# Editing a minibinder against EngB

The only tryptophan in this EngB, a probable GTP-binding protein from Gammaproteobacteria, sits on a lysine-rich helix. That stretch and a nearby helix bearing two methionines formed the site for a 63-residue minibinder. All structures and binding outcomes here were computed, not measured.

Target: MKCDFKYLDLQFVESAAEYAQCLNHEYPEIAFVGASNAGKSSAINAISNKKKLAKVSKTPGKTKLFNFFKSTNGYIVDFPGYGYSKVSKSQKKEWSKELPQYFDLRKNLSGVVIFTDIRNAMREVDVSMFEMLHQRKIPVLVVLTKSDKVSAEAATHTYGQVNEVFGYCLNFSIKDRESIRELIFSINELLSN

Starting binder: SDDDFIDFDKYSLSSLKFLLHLMSPKWAKRYDELDDDDEQKKYLKRFRKALKEHGLDPDFFDQ

A model of the two together, with the target as the first chain:
Amino acid sequence: MKCDFKYLDLQFVESAAEYAQCLNHEYPEIAFVGASNAGKSSAINAISNKKKLAKVSKTPGKTKLFNFFKSTNGYIVDFPGYGYSKVSKSQKKEWSKELPQYFDLRKNLSGVVIFTDIRNAMREVDVSMFEMLHQRKIPVLVVLTKSDKVSAEAATHTYGQVNEVFGYCLNFSIKDRESIRELIFSINELLSN
Amino acid sequence: SDDDFIDFDKYSLSSLKFLLHLMSPKWAKRYDELDDDDEQKKYLKRFRKALKEHGLDPDFFDQ
């Protein structure tokens, strides 16, 4: 039997609209990315054991790009979902300008977590995000969300396909305590790089 | 807000591929339909040229 696990003690710190406004700190940092319907907000709430920690609403055009959370071992930057929400012209321009700069310039970025729905995993925008990060030697964890929505056989098959191509993934469901524990462990490993 | 000039020549092809999928469903669809790696690379270079000419103008790229 594995040990009991501790939830991440995540505390919201601040948001920034532009890379130049991002929090300066000396700790490790990881980023959370994924399409709007990929289950990222639910995963953040589950790993922190908090009901509404991801205060980013589903209100398009109002969410700032960089949302900083402090954990014991470093920072997590939560980004709004990409690719599938209606966003203002100015927000789309900000994302297009600021995301590549962040990944090029952020020295203390030690990893990125891509959240993707297991039922339609690694769509082309997710693949392109992975390729951009991989070229920069940034470690990437792929989290296959909503794994309870498919059979165990289908989940194992999709895991195998994604792991073969992308190298570091896990199946995740907010209904599966073991998957929550594994995600927390993997996040702490990324922060310790 | 701080600097509207972006040097798109410094963007890698993978960064351009990401921007294309983020910004423009139409350009992304055409890119994804190309069967040949060399044609895809040429298409990303055409996208870079369009970015240099139009910047990040959503009105141009949303179509």
């Amino acid at each position: 039997m594995k040990c009991d696990f501790k939830y991440l003690d995540l505390q919201f710190v601040e948001s920034a609209a532009e890379y130049a406004q991002c929090l300066n700190h000396e700790y490790p940092e990881i980023a959370f990315v994924g399409a709007s319907n990929a289950g990222k907000s639910s995963a953040i709430n589950a790993i922190s054991n908090k009901k509404k920690l991801a205060k980013v609403s589903k209100t398009p055009g109002k969410t700032k790009l960089f949302n900083f959370f402090k954990s014991t071992n470093g920072y997590i930057v939560d980004f709004p979902g990409y690719g599938y929400s209606k966003v203002s012209k100015s927000q789309k321009k900000e994302w297009s300008k600021e995301l590549p700069q962040y990944f090029d310039l952020r020295k203390n970025l030690s990893g990125v977590v891509i959240f993707t729905d297991i039922r339609n995993a690694m769509r082309e925008v997710d693949v392109s995000m992975f390729e951009m990060l991989h070229q920069r030697k940034i470690p990437v964890l792929v989290v296959l969300t909503k794994s309870d929505k498919v059979s165990a056989e289908a989940a194992t098959h999709t895991y195998g396909q994604v792991n073969e191509v992308f190298g570091y993934c896990l199946n995740f469901s907010i209904k599966d305590r073991e998957s929550i524990r594994e995600l927390i462990f993997s996040i702490n490993e990324l922060l310790s790089n | 807000s701080d600097d509207d000039f972006i040097d798109f020549d410094k963007y890698s092809l993978s960064s351009l591929k990401f921007l294309l999928h983020l910004m423009s469903p139409k350009w992304a669809k055409r890119y994804d339909e190309l069967d040949d790696d060399d044609e895809q690379k040429k298409y990303l270079k055409r996208f870079r040229k369009a970015l240099k000419e139009h910047g990040l103008d959503p009105d141009f790229f949303d179509q």

Each mutant was made from the template, the best design so far, and compared with it. Edited residues are always the binder's.

## F18->W/D32->P

F18, on the binder's first helix, packed against the target's L99, S128, M129 and M132, while D32, on its second, lay beside the like-charged E124. The modelled interface deteriorated sharply, and the mutant could not be placed reliably. Tryptophan may have been too large, or proline may have disrupted its helix.

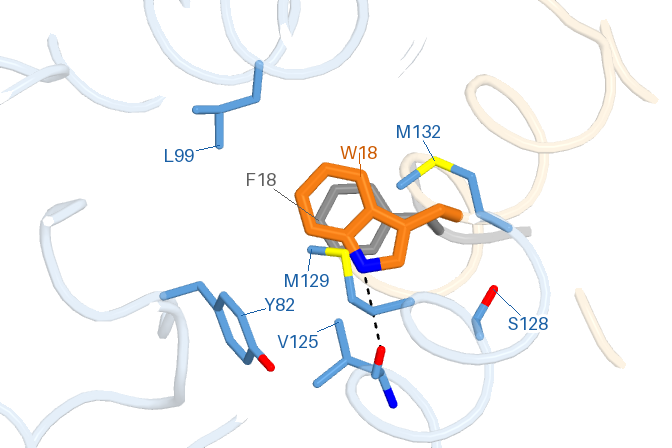
F18->W near the target's L99, M129 and M132, with the old side chain gray, the new one orange and target residues blue. Here and below, any dashes link polar atoms that lie close in one sampled model; the discussion ignores those that don't recur across predictions.

## S12->Y/L19->H

The loop residue S12 hydrogen-bonded to the target's Q135, and L19, on the first helix, rested against S96 and P100. A large deterioration followed, leaving no dependable model of the complex. Polar histidine may have been a poor substitute for leucine, though the bulky tyrosine was also suspect.

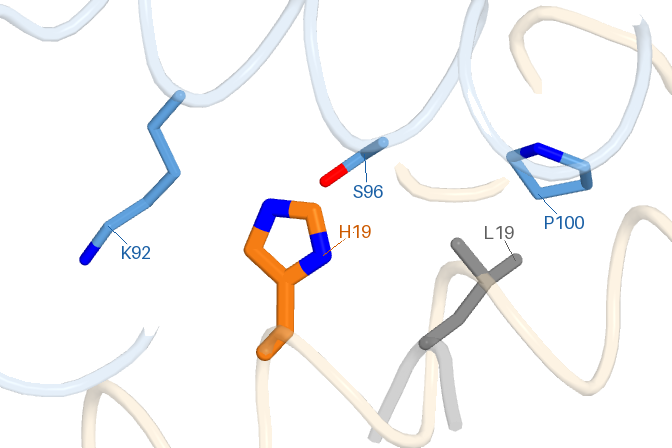
L19->H, overlaid on the template's pose, near the target's S96 and P100.

## D2->N/L19->Y

D2, in the opening loop, formed a salt bridge with the target's K97, and L19 touched S96 and P100. The modelled interface deteriorated, and its arrangement became uncertain. Losing the charge or crowding position 19 with a ring could explain this.

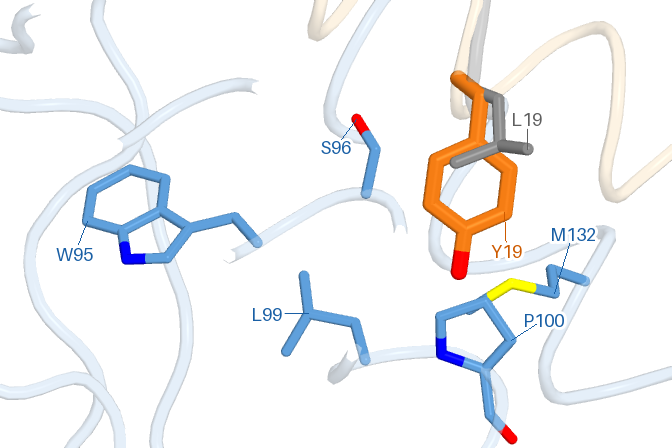
L19->Y near the target's W95, S96, L99 and P100.

## D2->V/M23->Y

D2's salt bridge to K97 was removed along with M23, a first-helix residue that touched the target's S96 and made a backbone hydrogen bond with K92. The modelled interface again deteriorated, with no trustworthy placement. Tyrosine may have fitted less easily than flexible methionine.

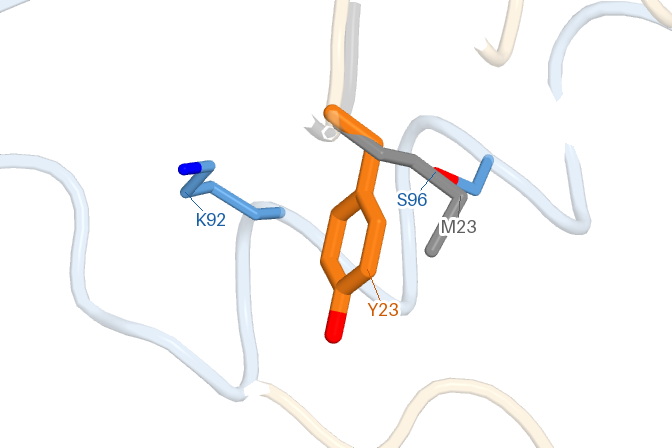
M23->Y beside the target's K92 and S96.

## L19->V/Y43->F

L19 lay against the target's S96 and P100, whereas Y43, on the third helix, had no lasting contact. The modelled interface improved, and this mutant became the template.

V19 touched only S96, and F43 stayed clear of the target. The binder's Y11 gained a hydrogen bond to the S96 backbone and M23 packed against K92, although D2 lost its salt bridge. The shorter valine perhaps let the helix settle closer, but an indirect effect of F43 remained possible.

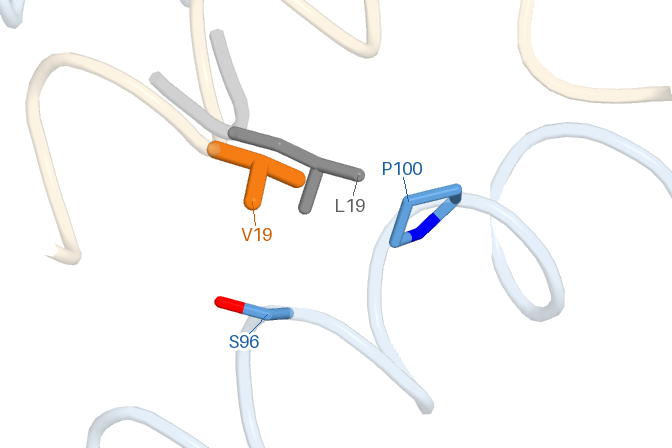
L19->V beside the target's S96 and P100.

## V19->I/P58->I

V19 touched the target's S96, and P58, on the fourth helix, touched K89. The modelled interface held steady, so the template stayed. I19 kept its contact and I58 reached K89, K92 and K93, but the binder's M23 and D62 lost their hold on K92, possibly cancelling any gain.

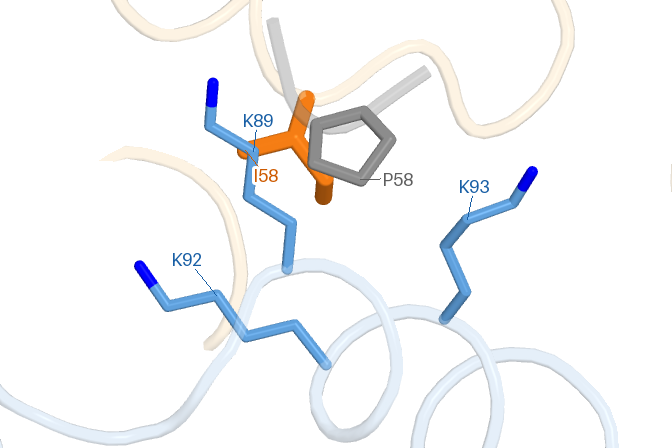
P58->I beside the target's K89, K92 and K93.

## S15->A/V19->N

S15, on the first helix, hydrogen-bonded to the target's R136, while V19 rested on S96. The modelled interface deteriorated severely, and no convincing pose emerged. Alanine could not supply that bond, and asparagine put a polar amide where aliphatic side chains had served. Either may have mattered.

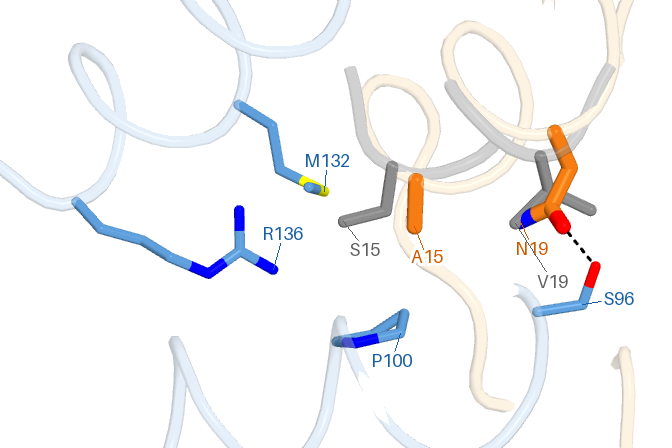
S15->A/V19->N near the target's S96, P100, M132 and R136.

## H21->Q/D59->W

H21, on the first helix, packed against the target's E124 and V125, and D59, on the fourth, paired with K89. These edits left the modelled interface about level and were not kept. Q21 touched E124 and S128, W59 only grazed K89, and the binder's L22 picked up K92. The D59 salt bridge seemed dispensable.

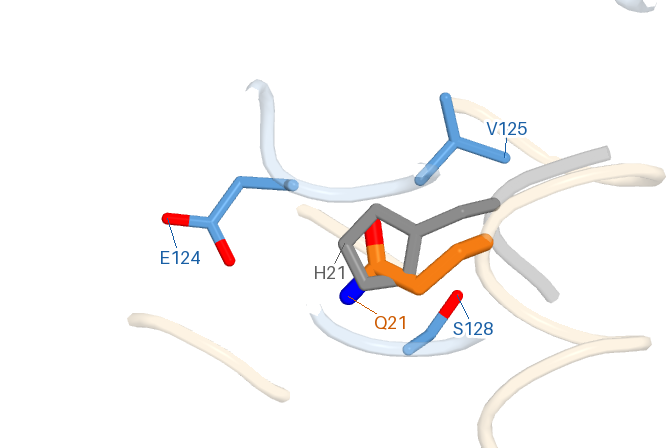
H21->Q near the target's E124, V125 and S128.

## K17->R/F18->Y/P58->G

K17, on the first helix, touched the target's S128 and formed a salt bridge with E131. F18 nestled among L99, V125, S128, M129 and M132, and P58 touched K89. The modelled interface deteriorated greatly, with no reliable pose. Burying tyrosine's hydroxyl in a mostly nonpolar pocket was one plausible cost among three changes.

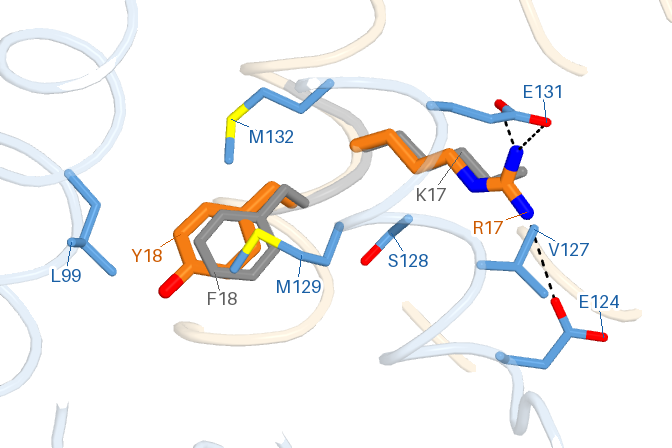
K17->R/F18->Y near the target's L99, S128, M129, E131 and M132.

## S12->T/S14->A/L22->V

Both serines hydrogen-bonded to the target's Q135, and S14 also touched E131. Further along the first helix, L22 leaned on W95. Together the edits improved the modelled interface, and all were carried forward.

T12 kept its bond and added packing against Q135, A14 retained only E131, and V22 touched both W95 and K92. The binder's S15 also gained M132. A snugger fit from the two beta-branched residues was a possible explanation.

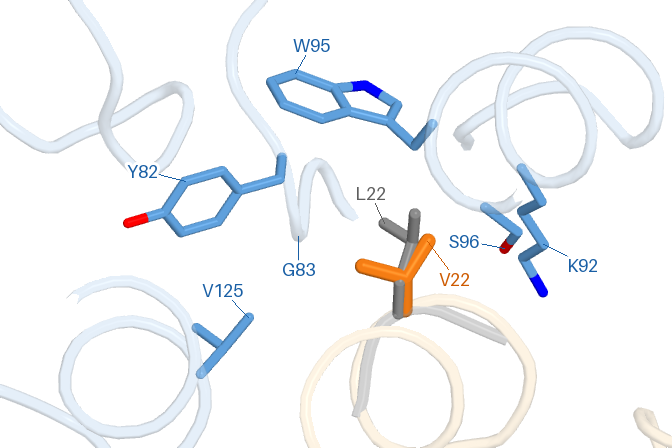
L22->V near the target's K92, W95 and S96.

## D4->Q/A14->S

D4, in the opening loop, had no regular target partner, and A14 touched the target's E131. The modelled interface was essentially unchanged, as was the template. Q4 found no partner, while S14 regained its bond to Q135. That bond appeared optional, suggesting that the previous gain owed more to T12 or V22.

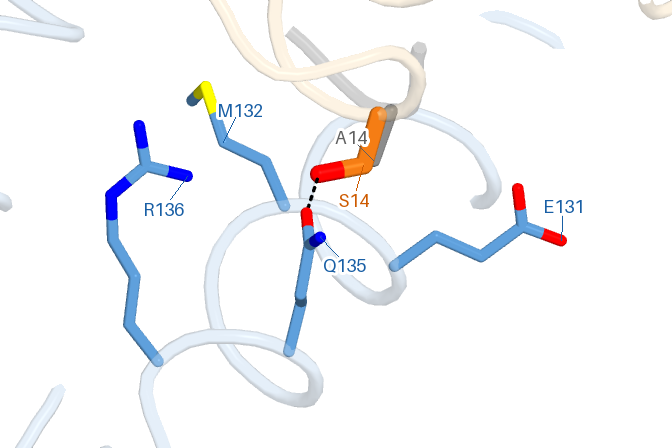
A14->S near the target's E131 and Q135.

## S15->D/M23->L

S15 touched the target's M132 and hydrogen-bonded to R136, while M23 lay across K92 and S96. The modelled interface improved, giving a new template.

D15 kept M132, formed a salt bridge with R136 and added a hydrogen bond to Q135. L23 touched only K92, which V22 no longer reached. A carboxylate facing both an arginine and an amide was the likelier benefit, though neither edit was tested alone.

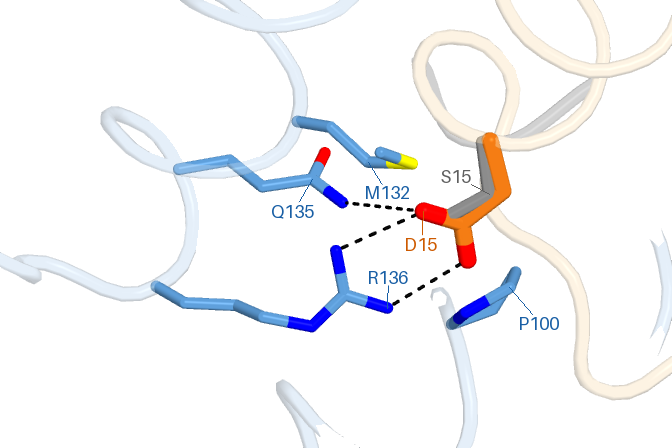
S15->D near the target's M132, Q135 and R136.

## R46->E/P58->I

R46, on the third helix, made no persistent target contact, and P58 touched the target's K89. The modelled interface neither improved nor deteriorated appreciably, and the edits were dropped.

E46 stayed uninvolved, while I58 again spanned K89, K92 and K93. The binder's D4 gained a salt bridge to K97, but L56 and D59 lost packing. Contacts along these flexible lysines seemed interchangeable.

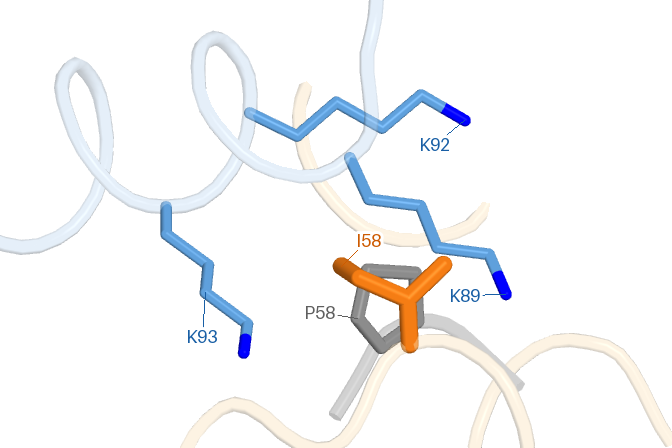
P58->I alongside the target's K89, K92 and K93.

## D2->A/F18->I

D2 by now had no stable partner, whereas F18 still occupied the target's pocket. The modelled interface deteriorated markedly.

I18 kept S128, M129 and M132 but missed L99 and V125. The binder's Y11 lost its bond to S96, and D15 lost M132 and Q135. With A2 also out of contact, an underfilled pocket was the probable cause.

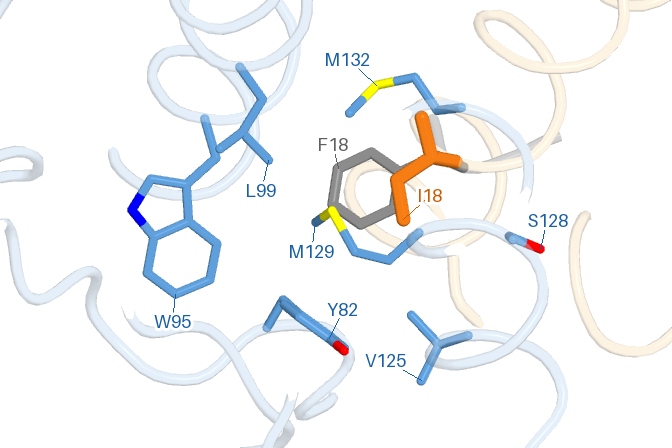
F18->I among the target's L99, V125, S128, M129 and M132.

## D3->N/H21->K/L23->A

D3, in the opening loop, formed a salt bridge with the target's K93. H21 touched E124 and V125, and L23 touched K92. This mutant's modelled interface deteriorated.

N3 made a backbone hydrogen bond with K97 instead, K21 kept only V125, and A23 merely brushed K92 and S96. The binder's D32, L56 and D59 also lost packing. Several small losses probably added up.

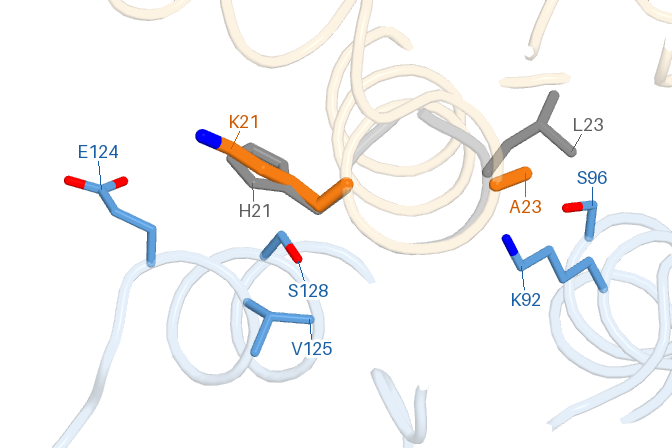
H21->K/L23->A near the target's K92, S96, E124 and V125.

## I6->S/Y11->V/F18->L

In the opening loop, I6 touched the target's K97, and Y11 lay on P100 while bonding to the S96 backbone. F18 filled the pocket. The deterioration in the modelled interface was large.

S6 and V11 lost steady contact, L18 missed L99 and V125, and D15 lost M132 and Q135. New contacts from the binder's D4 to K97 and H21 to S128 did not compensate. Leucine seemingly shared isoleucine's short reach, though the loop edits may also have contributed.

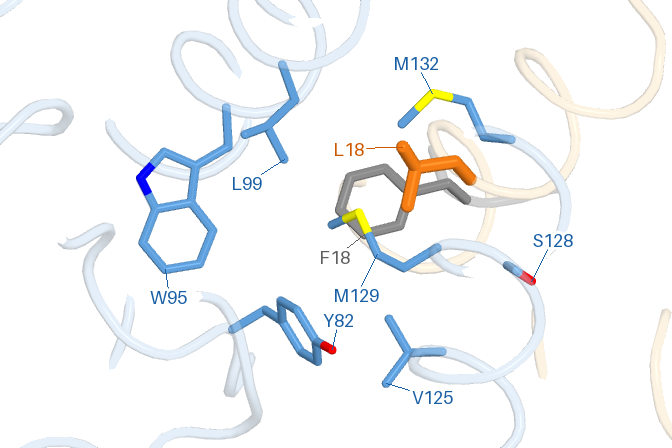
F18->L among the target's L99, V125, S128, M129 and M132.

## The resulting design

The best design came from the S15->D/M23->L mutant, which also carried S12->T/S14->A/L19->V/L22->V/Y43->F. Its interface was confidently modelled and greatly improved over the start.

Final binder: SDDDFIDFDKYTLADLKFVLHVLSPKWAKRYDELDDDDEQKKFLKRFRKALKEHGLDPDFFDQ

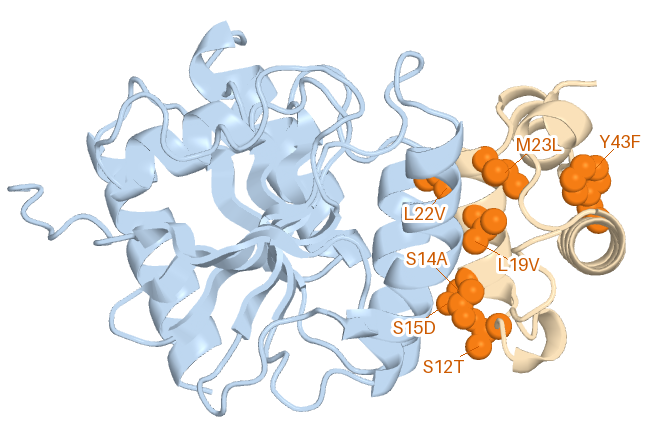
The final complex, with the target pale blue, the binder pale orange and side chains changed from the start as orange spheres.

## What EngB wants from a binder

The predictions favored an interface carried by the binder's first helix, with phenylalanine at 18 filling the pocket between the target's L99, V125, S128, M129 and M132. Every mutant with a larger, more polar or aliphatic residue there fared far worse, although each carried other edits.

Nearby, they favored valine or isoleucine at 19 against S96, valine at 22 against W95, and leucine at 23 against K92. Aromatic or polar residues at 19, and tyrosine or alanine at 23, appeared only in poorer mutants and look best avoided.

At the polar rim, the preferred design placed threonine at 12 against Q135 and aspartate at 15 against Q135 and R136, while retaining Y11 on P100 and K17 on E131. Position 14 accepted alanine or serine, and extra packing from position 58 onto the target's lysines brought no predicted gain.